# A minibinder against a bacterial tRNA methyltransferase

An arginine on a loop of the target, bacterial tRNA (cytidine(34)-2'-O)-methyltransferase, marked this site by hydrogen bonding to the binder's backbone where its first helix ended. The 88-residue binder laid that helix against the target and ran the following loop along a target strand. All structures were predicted, and every binding outcome was computed from them rather than measured.

Target sequence: MFNVVLVEPEIPSNTGNIIRLCANAGAQLHLIEPLGFKLNDAKMRRAGLDYHEFVSMRVHRSWQDFISHETVHAARMFAFTTRGASQLHHHTFAQDDWFIFGPETRGLSTELLAQFKPEQRVRLPMRPGNRSLNLSNAVAITVFEAWRQQDFAGGV

Starting binder: MKKKQKKFRVEAELDLEEFLELADWLMEQEEFPSASIWSPKPLGGGRLLVPVEMYIEEEKIKELLEILRKEIKKISKNAKIKIKELKN

Co-folded model of the target and the binder:
């Protein structure tokens, strides 16, 4: 099972799409507060989510609280940023890897990124001059690439 | 100076809307700076077992657990609540 971490997500429809993605792909989702929206917001609920999709979601009060409550392997945590030193396709992902994504408007903070080794700071390749990808698309691309490397184990 | 904390697991049986309301409420509570809501377990019939894990300073245990219990009951008057101390 892969782990997806959204640090301080800001847009409810992105998080709603990611909740469904993680449920469908068998990934565990972690939300790091503060959120830019209420979970019981109508825009969140309009993604068509039902209670079965929430069984793959956890909520933590802070990055430190997340680290205190979860059993993480620091060497298997990958921070996704447009400034990453390595590209997605250069990585071999393994079971229980952690994929870390920042807020939609500002990305992961410099302070948080400093906790990751350069080879753990990953970018999605893009054509020159383009905007960054929508958060839900970035998560989907990452999860499905990692799952592809596992030969889509557990999928049909 | 390091203050001594203990770890607790609070489980409540809630429906989806009640679970999301608790999560939203907890996010706004500065008195619970170390609290995580774990993945709910389906119980059937639209009911969820919702676990909350937290570290609480020893001198605040009774106060903070009572605040949390009262809010859960406010959200869901018939909620079944279990509280268990966990070894750190």
């Amino acid at each position: 099972m892969f782990n997806v971490v959204l640090v301080e997500p800001e847009i409810p429809s992105n998080t709603g799409n990611i909740i469904r993605l993680c449920a469908n792909a068998g990934a565990q989702l972690h939300l790091i507060e503060p959120l830019g929206f209420k979970l019981n917001d109508a825009k969140m609920r309009r993604a068509g989510l039902d209670y079965h999709e929430f069984v793959s979601m956890r909520v933590h009060r802070s990055w430190q609280d997340f680290i205190s409550h979860e059993t993480v392997h620091a060497a298997r945590m990958f921070a996704f940023t447009t400034r990453g030193a390595s590209q997605l396709h250069h990585h071999t992902f393994a079971q229980d890897d952690w994929f870390i994504f920042g807020p939609e408007t500002r990305g992961l903070s410099t302070e948080l990124l400093a906790q990751f080794k350069p080879e753990q700071r990953v970018r999605l390749p893009m054509r020159p001059g383009n905007r960054s990808l929508n958060l839900s698309n970035a998560v989907a691309i990452t999860v499905f690439e990692a799952w592809r490397q596992q030969d889509f184990a557990g999928g049909v | 100076m390091k203050k001594k904390q203990k770890k607790f697991r609070v489980e409540a049986e809630l429906d989806l809307e009640e679970f999301l309301e608790l999560a939203d409420w907890l996010m706004e509570q500065e008195e619970f700076p170390s609290a995580s809501i774990w993945s709910p377990k389906p119980l059937g019939g639209g009911r969820l077992l919702v676990p909350v894990e937290m570290y609480i300073e020893e001198e605040k245990i009774k106060e903070l657990l009572e605040i949390l219990r009262k809010e859960i009951k406010k959200i869901s008057k018939n909620a079944k609540i279990k509280i268990k101390e966990l070894k750190n």

Each variant was made from the running best, initially the starting binder.

## The first helix and the loop beyond it

Once binder Leu20 was changed to Phe, the design was predicted to grip the target more loosely than the running best. Leucine had rested against target Leu39, Asn40 and Phe54. The variant could not be placed reliably, leaving the cause unclear.

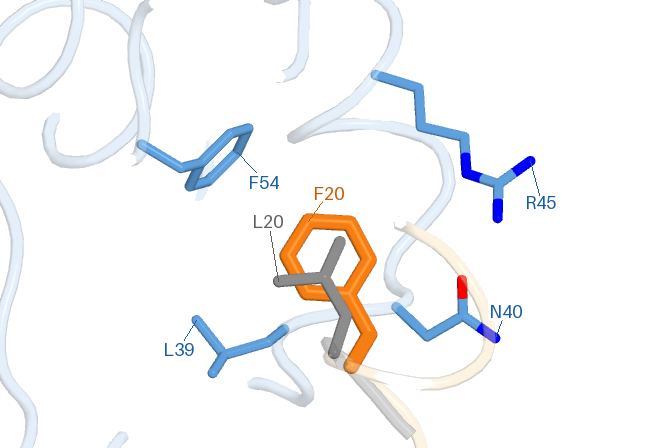
Leu20 to Phe, with the old side chain gray, the new one orange, and target Leu39, Asn40, Arg45 and Phe54 blue. Throughout, dashed lines are the polar contacts of just the one model drawn; the text counts only contacts that most of the models share.

Applied together, Ser36 to Tyr and Pro40 to Tyr disfavored predicted binding. Serine had hydrogen bonded to target His60, Asp65 and His69, while proline touched target Phe54 and Val55. No dependable complex emerged; either bulky ring might have crowded the interface.

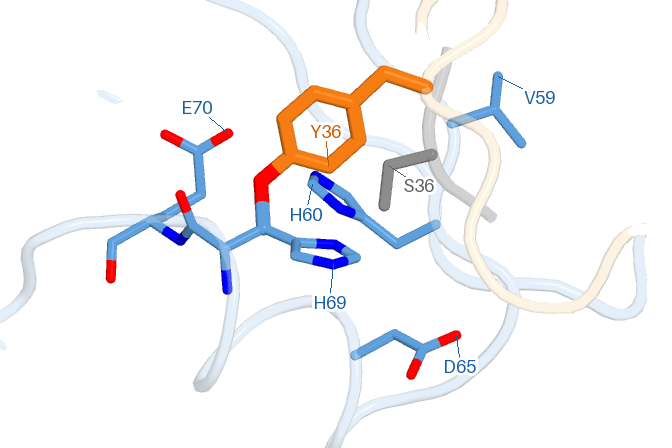
Ser36 to Tyr, near target His60, Asp65 and His69.

The variant combining Glu17 to Phe and Asp24 to Gly was expected to bind far less tightly, with no clear docking position. Glutamate had only grazed the target, whereas aspartate hydrogen bonded to the backbone of target Leu39 and Asn40. Glycine, which cannot replace those bonds and destabilizes helices, seemed the likelier cause.

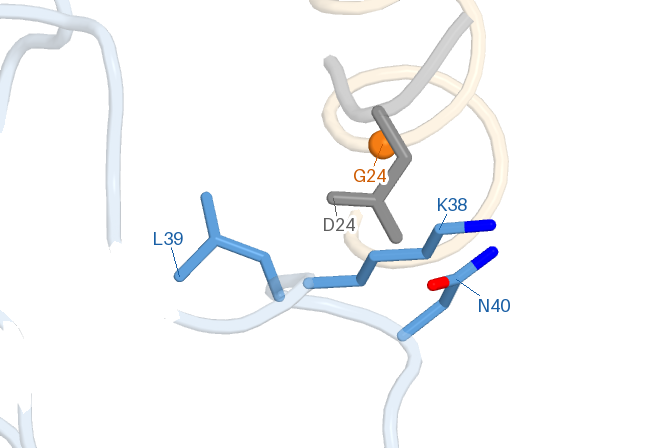
Asp24 to Gly, beside target Lys38, Leu39 and Asn40.

With Ser36 to His alone, modelled binding weakened. The binder's placement became uncertain, suggesting that an imidazole ring, although polar, was too large for serine's niche among target His60, Asp65 and His69.

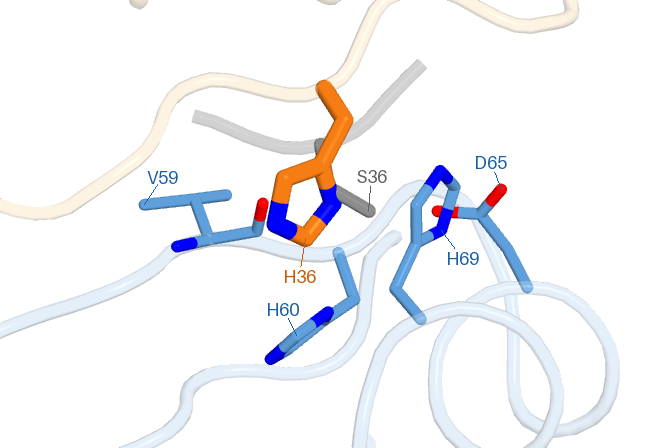
Ser36 to His, with target Val59, His60, Asp65 and His69.

After Asp24 to Asn and Ser36 to Thr, the complex was predicted to form about as readily. Threonine's hydroxyl kept serine's partners. Asparagine still bonded to the backbone of target Leu39 but switched to the side chain of target Asn40, and binder Pro40 lost touch with target Val55. The starting binder remained the running best.

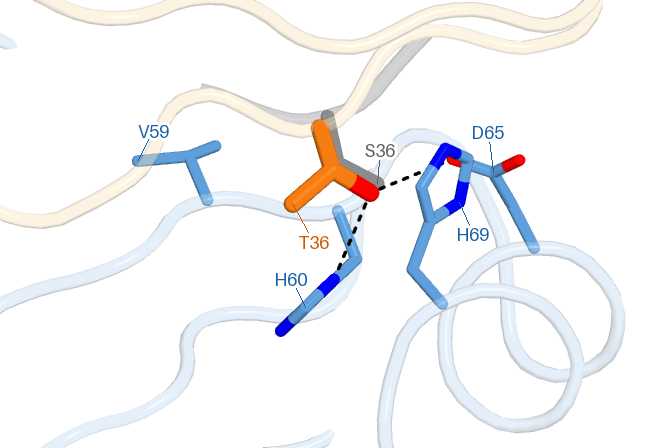
Ser36 to Thr, among target His60, Asp65 and His69.

Once Ile37 was shortened to Val, the computed grip was looser. Isoleucine had made a backbone-to-backbone hydrogen bond with target Val59. Valine could do the same, so the contacts did not explain the decline or the uncertain docking.

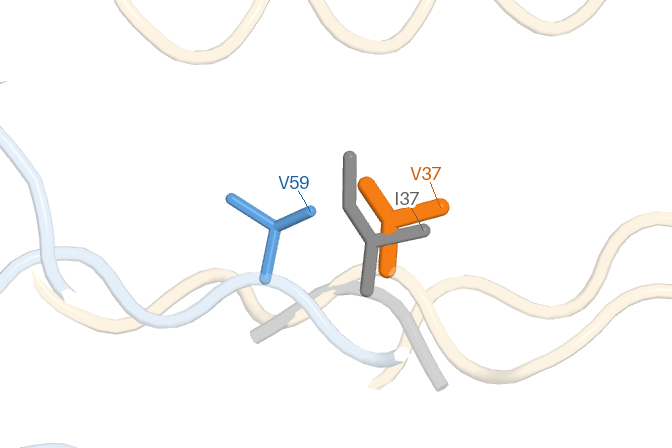
Ile37 to Val, opposite target Val59.

## Around target Arg61 and Lys38

Applied to the running best, Met27 to Phe strongly favored predicted binding. Methionine had lain against target Glu33 and Leu35. Phenylalanine kept Glu33 and the backbone hydrogen bond to target Arg61, and traded Leu35 for packing against Val59, His60 and Arg61. Its broad, rigid ring probably covered this surface better than a flexible chain. The edit was carried forward in a new running best.

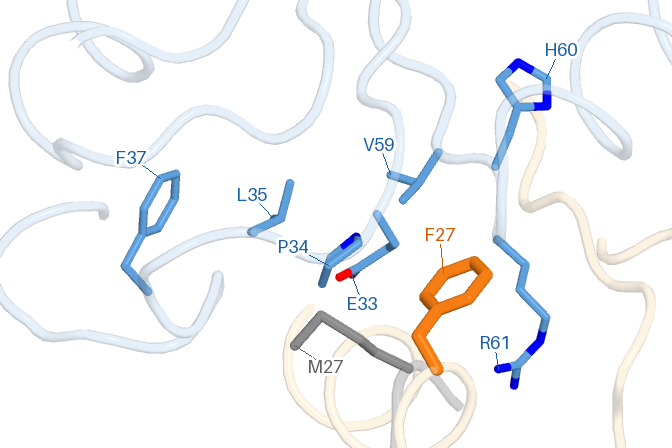
Met27 to Phe, with target Glu33, Leu35, Val59, His60 and Arg61.

The variant pairing Asp24 to Trp with Leu26 to Asp was expected to bind far less tightly than the new running best. It had no reliable bound arrangement. Tryptophan may have broken the bonds to the backbone of target Leu39 and Asn40, or a charge at position 26 may have disturbed the helix whose backbone met target Arg61.

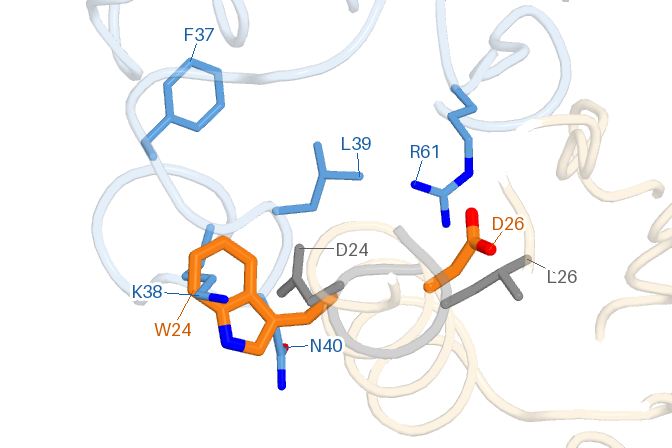
Asp24 to Trp and Leu26 to Asp, overlaid on the earlier design's pose near target Lys38, Leu39, Asn40 and Arg61.

With Phe27 to Trp and Phe32 to Met, modelled binding weakened sharply, and the binder's position was unresolved. Tryptophan may have outgrown the space between target Glu33 and Arg61. Binder Phe32 had met Arg61 through its backbone, so losing that ring might instead have unsettled the binder's own fold.

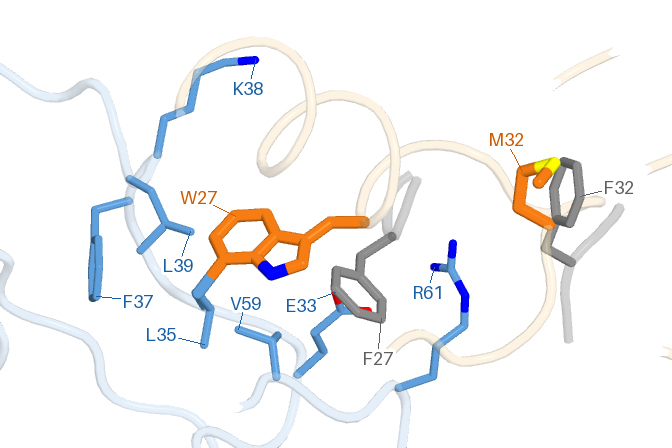
Phe27 to Trp and Phe32 to Met, near target Glu33, Val59 and Arg61.

After Ala35 to Gly, the complex was predicted to form far less readily. Backbone pairing with target Arg61 survived, but the backbone hydrogen bond to target Asp65 disappeared. Alanine's methyl group probably restrained the loop in a shape suited to these bonds.

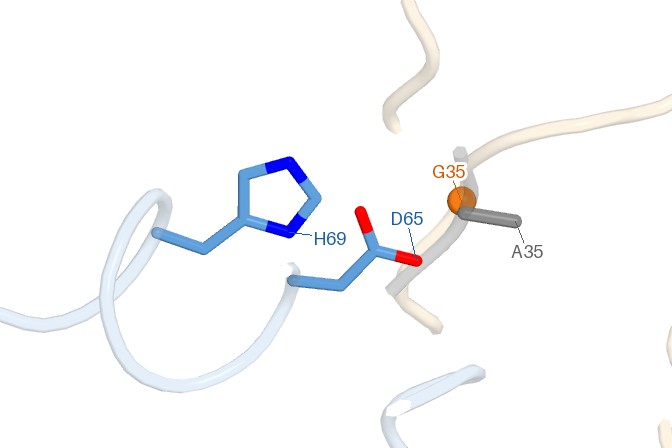
Ala35 to Gly, beside target Asp65 and His69.

## The target's Phe54 patch and the helix face

Once Pro40 was changed to Leu, the binder was predicted to grip about as tightly. Leucine touched target Phe54 but no longer Val55, and binder Ser39 lost its bonds to the backbone of target Val55 and Met57. Those contacts appeared dispensable, but the edit was not kept.

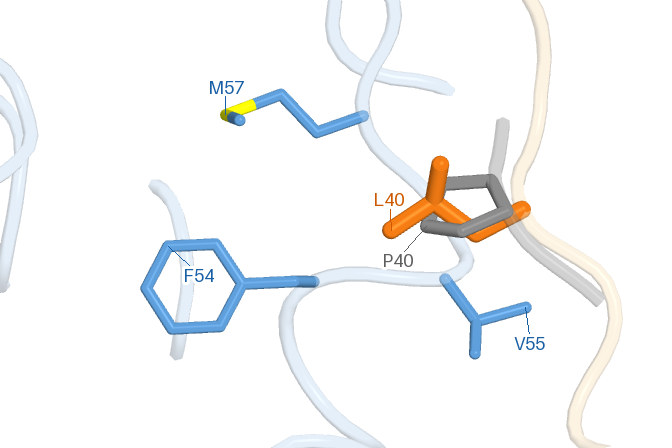
Pro40 to Leu, with target Phe54, Val55 and Met57.

Applied to the running best, Leu26 to Pro strongly disfavored computed binding. Leucine's backbone had bonded to target Arg61, and no credible complex remained. Proline lacks the amide hydrogen a helix needs, so it probably distorted this turn.

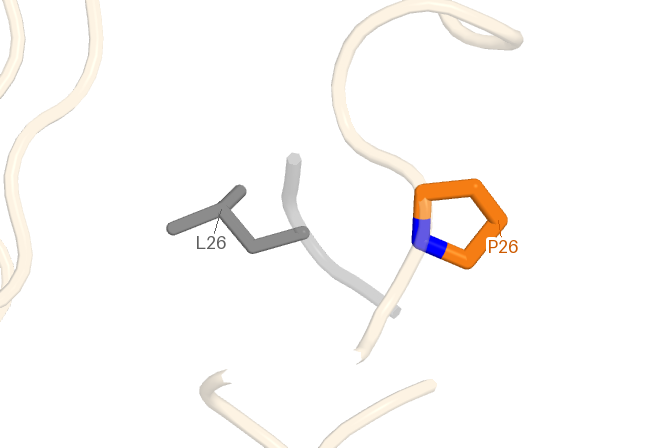
Leu26 to Pro, overlaid on the earlier design's pose, with no target residue near enough to draw.

The variant with Glu28 to Lys and Leu48 to Ile was expected to bind far less tightly. Glutamate's salt bridge with target Lys38 gave way to neighboring positive charges, while isoleucine preserved the contact with target Tyr51. Charge reversal was the more plausible cause, though it was not tested alone.

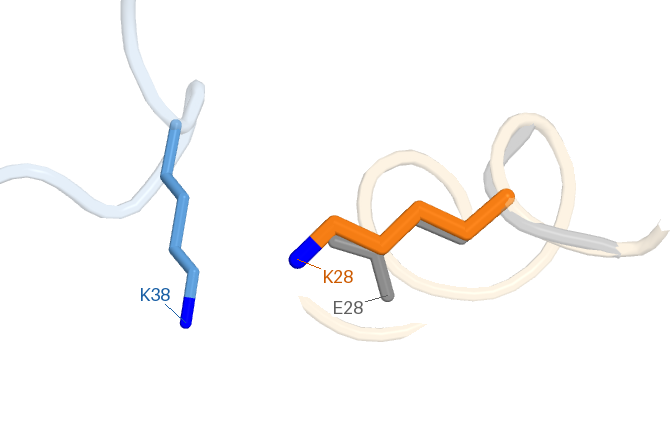
Glu28 to Lys, beside target Lys38.

With Leu20 to Tyr and Glu28 to Leu, predicted binding weakened greatly, and docking became unreliable. Leucine could not form the salt bridge to target Lys38, and tyrosine may have fitted poorly beside target Leu39 and Phe54. Their effects could not be separated.

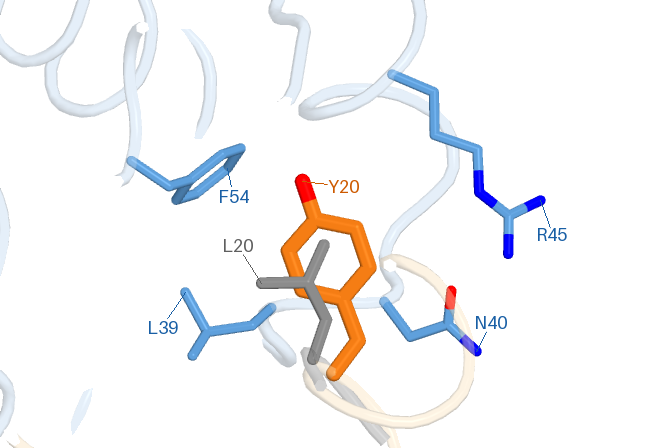
Leu20 to Tyr, near target Leu39, Asn40, Arg45 and Phe54.

## The target's strand edge and its flanks

After Ile37 to Thr and Ser39 to Ala, the complex was predicted to form far less readily, and its geometry was uncertain. Alanine lacked the hydroxyl of a serine that had bonded to target Gln28 and the backbone of Val55 and Met57. Threonine, smaller and more polar than isoleucine, may also have loosened the segment paired with target Val59.

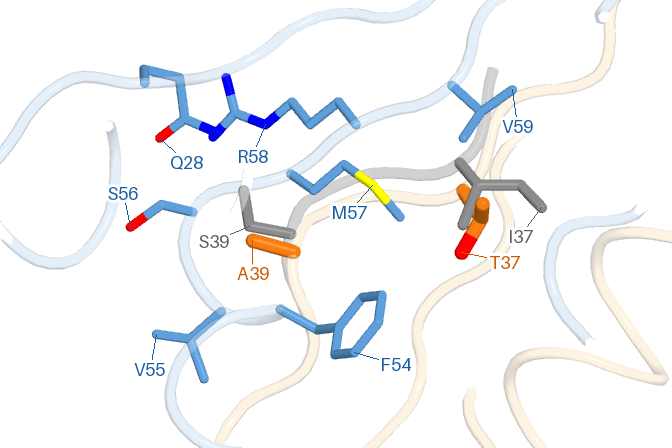
Ile37 to Thr and Ser39 to Ala, with target Gln28, Val55, Met57 and Val59.

Once Asp24 to Asn and Trp38 to Met were made, the binder was predicted to grip far more tightly. Asparagine again bonded to the target's Leu39 backbone and Asn40 side chain. Methionine kept tryptophan's contacts with target Arg58 and His69 but left Glu70. Binder Ser39 exchanged its bonds to the target backbone for packing against Arg58, and binder Glu53 settled against target His69. Asparagine had appeared in a neutral pair earlier, hinting that flexible methionine helped the loop settle, but neither edit was isolated. Both were carried forward.

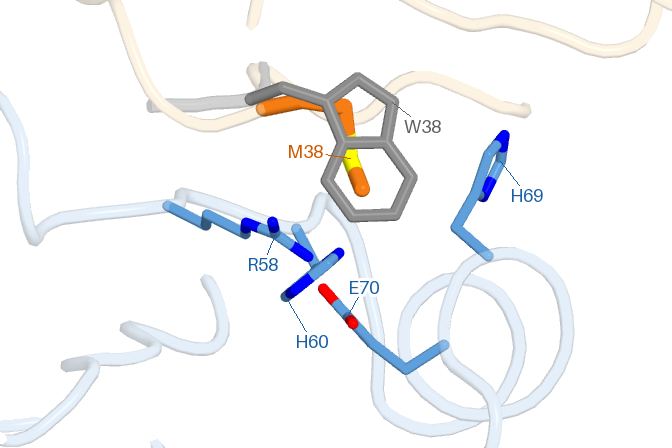
Trp38 to Met, among target Arg58, His60, His69 and Glu70.

Applied to this running best, Leu20 to Phe and Pro33 to Ser were roughly neutral for predicted binding. Phenylalanine kept leucine's partners and added target Met44, while serine, like proline, only brushed target Arg61 and Asp65. Binder Glu53 gained a backbone bond to target His69, but binder Asn24 and Ala35 lost bonds to target Asn40 and Asp65, respectively. Given its earlier setback, Phe20 seemed to depend on the surrounding sequence. Neither edit was kept.

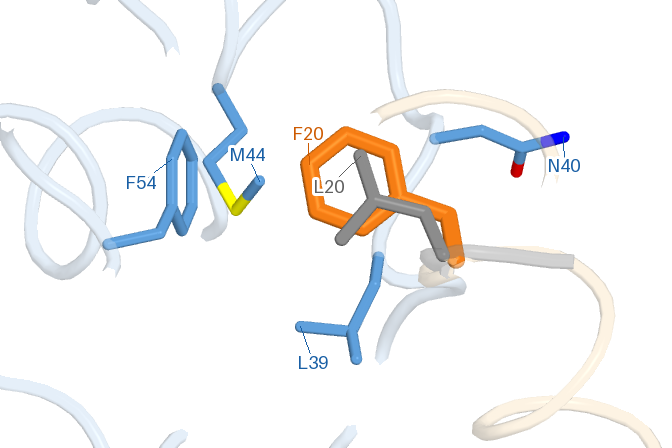
Leu20 to Phe, with target Leu39, Asn40, Met44 and Phe54.

## The whole interface

The best design carried Asp24 to Asn, Met27 to Phe and Trp38 to Met. It was predicted to bind far better than the start, through a confidently modelled interface.

Final binder: MKKKQKKFRVEAELDLEEFLELANWLFEQEEFPSASIMSPKPLGGGRLLVPVEMYIEEEKIKELLEILRKEIKKISKNAKIKIKELKN

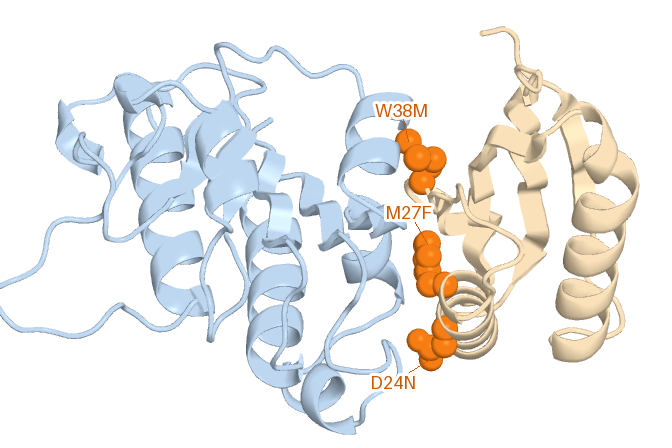
The final complex, with the target pale blue, the binder pale orange and side chains that differ from the start as orange spheres.

On the binder's helix, the predictions favored phenylalanine at 27 against target Val59, His60 and Arg61, the clearest single gain. Paired edits pointed toward asparagine or aspartate at 24 for target Leu39 and Asn40, and glutamate at 28 opposite target Lys38. Leucine was the safest choice at 20, beside target Phe54.

Along the binder's loop, they favored alanine at 35, a small hydroxyl side chain at 36 and isoleucine at 37, where the backbone paired with the target. Methionine at 38 was favored together with Asn24, serine at 39 seemed worth keeping, and position 40 accepted proline or leucine.

The predictions argued against rings at 36, glycine at 35 and proline at 26 and, less directly, against tryptophan at 27, glycine or tryptophan at 24, and a positive charge facing target Lys38.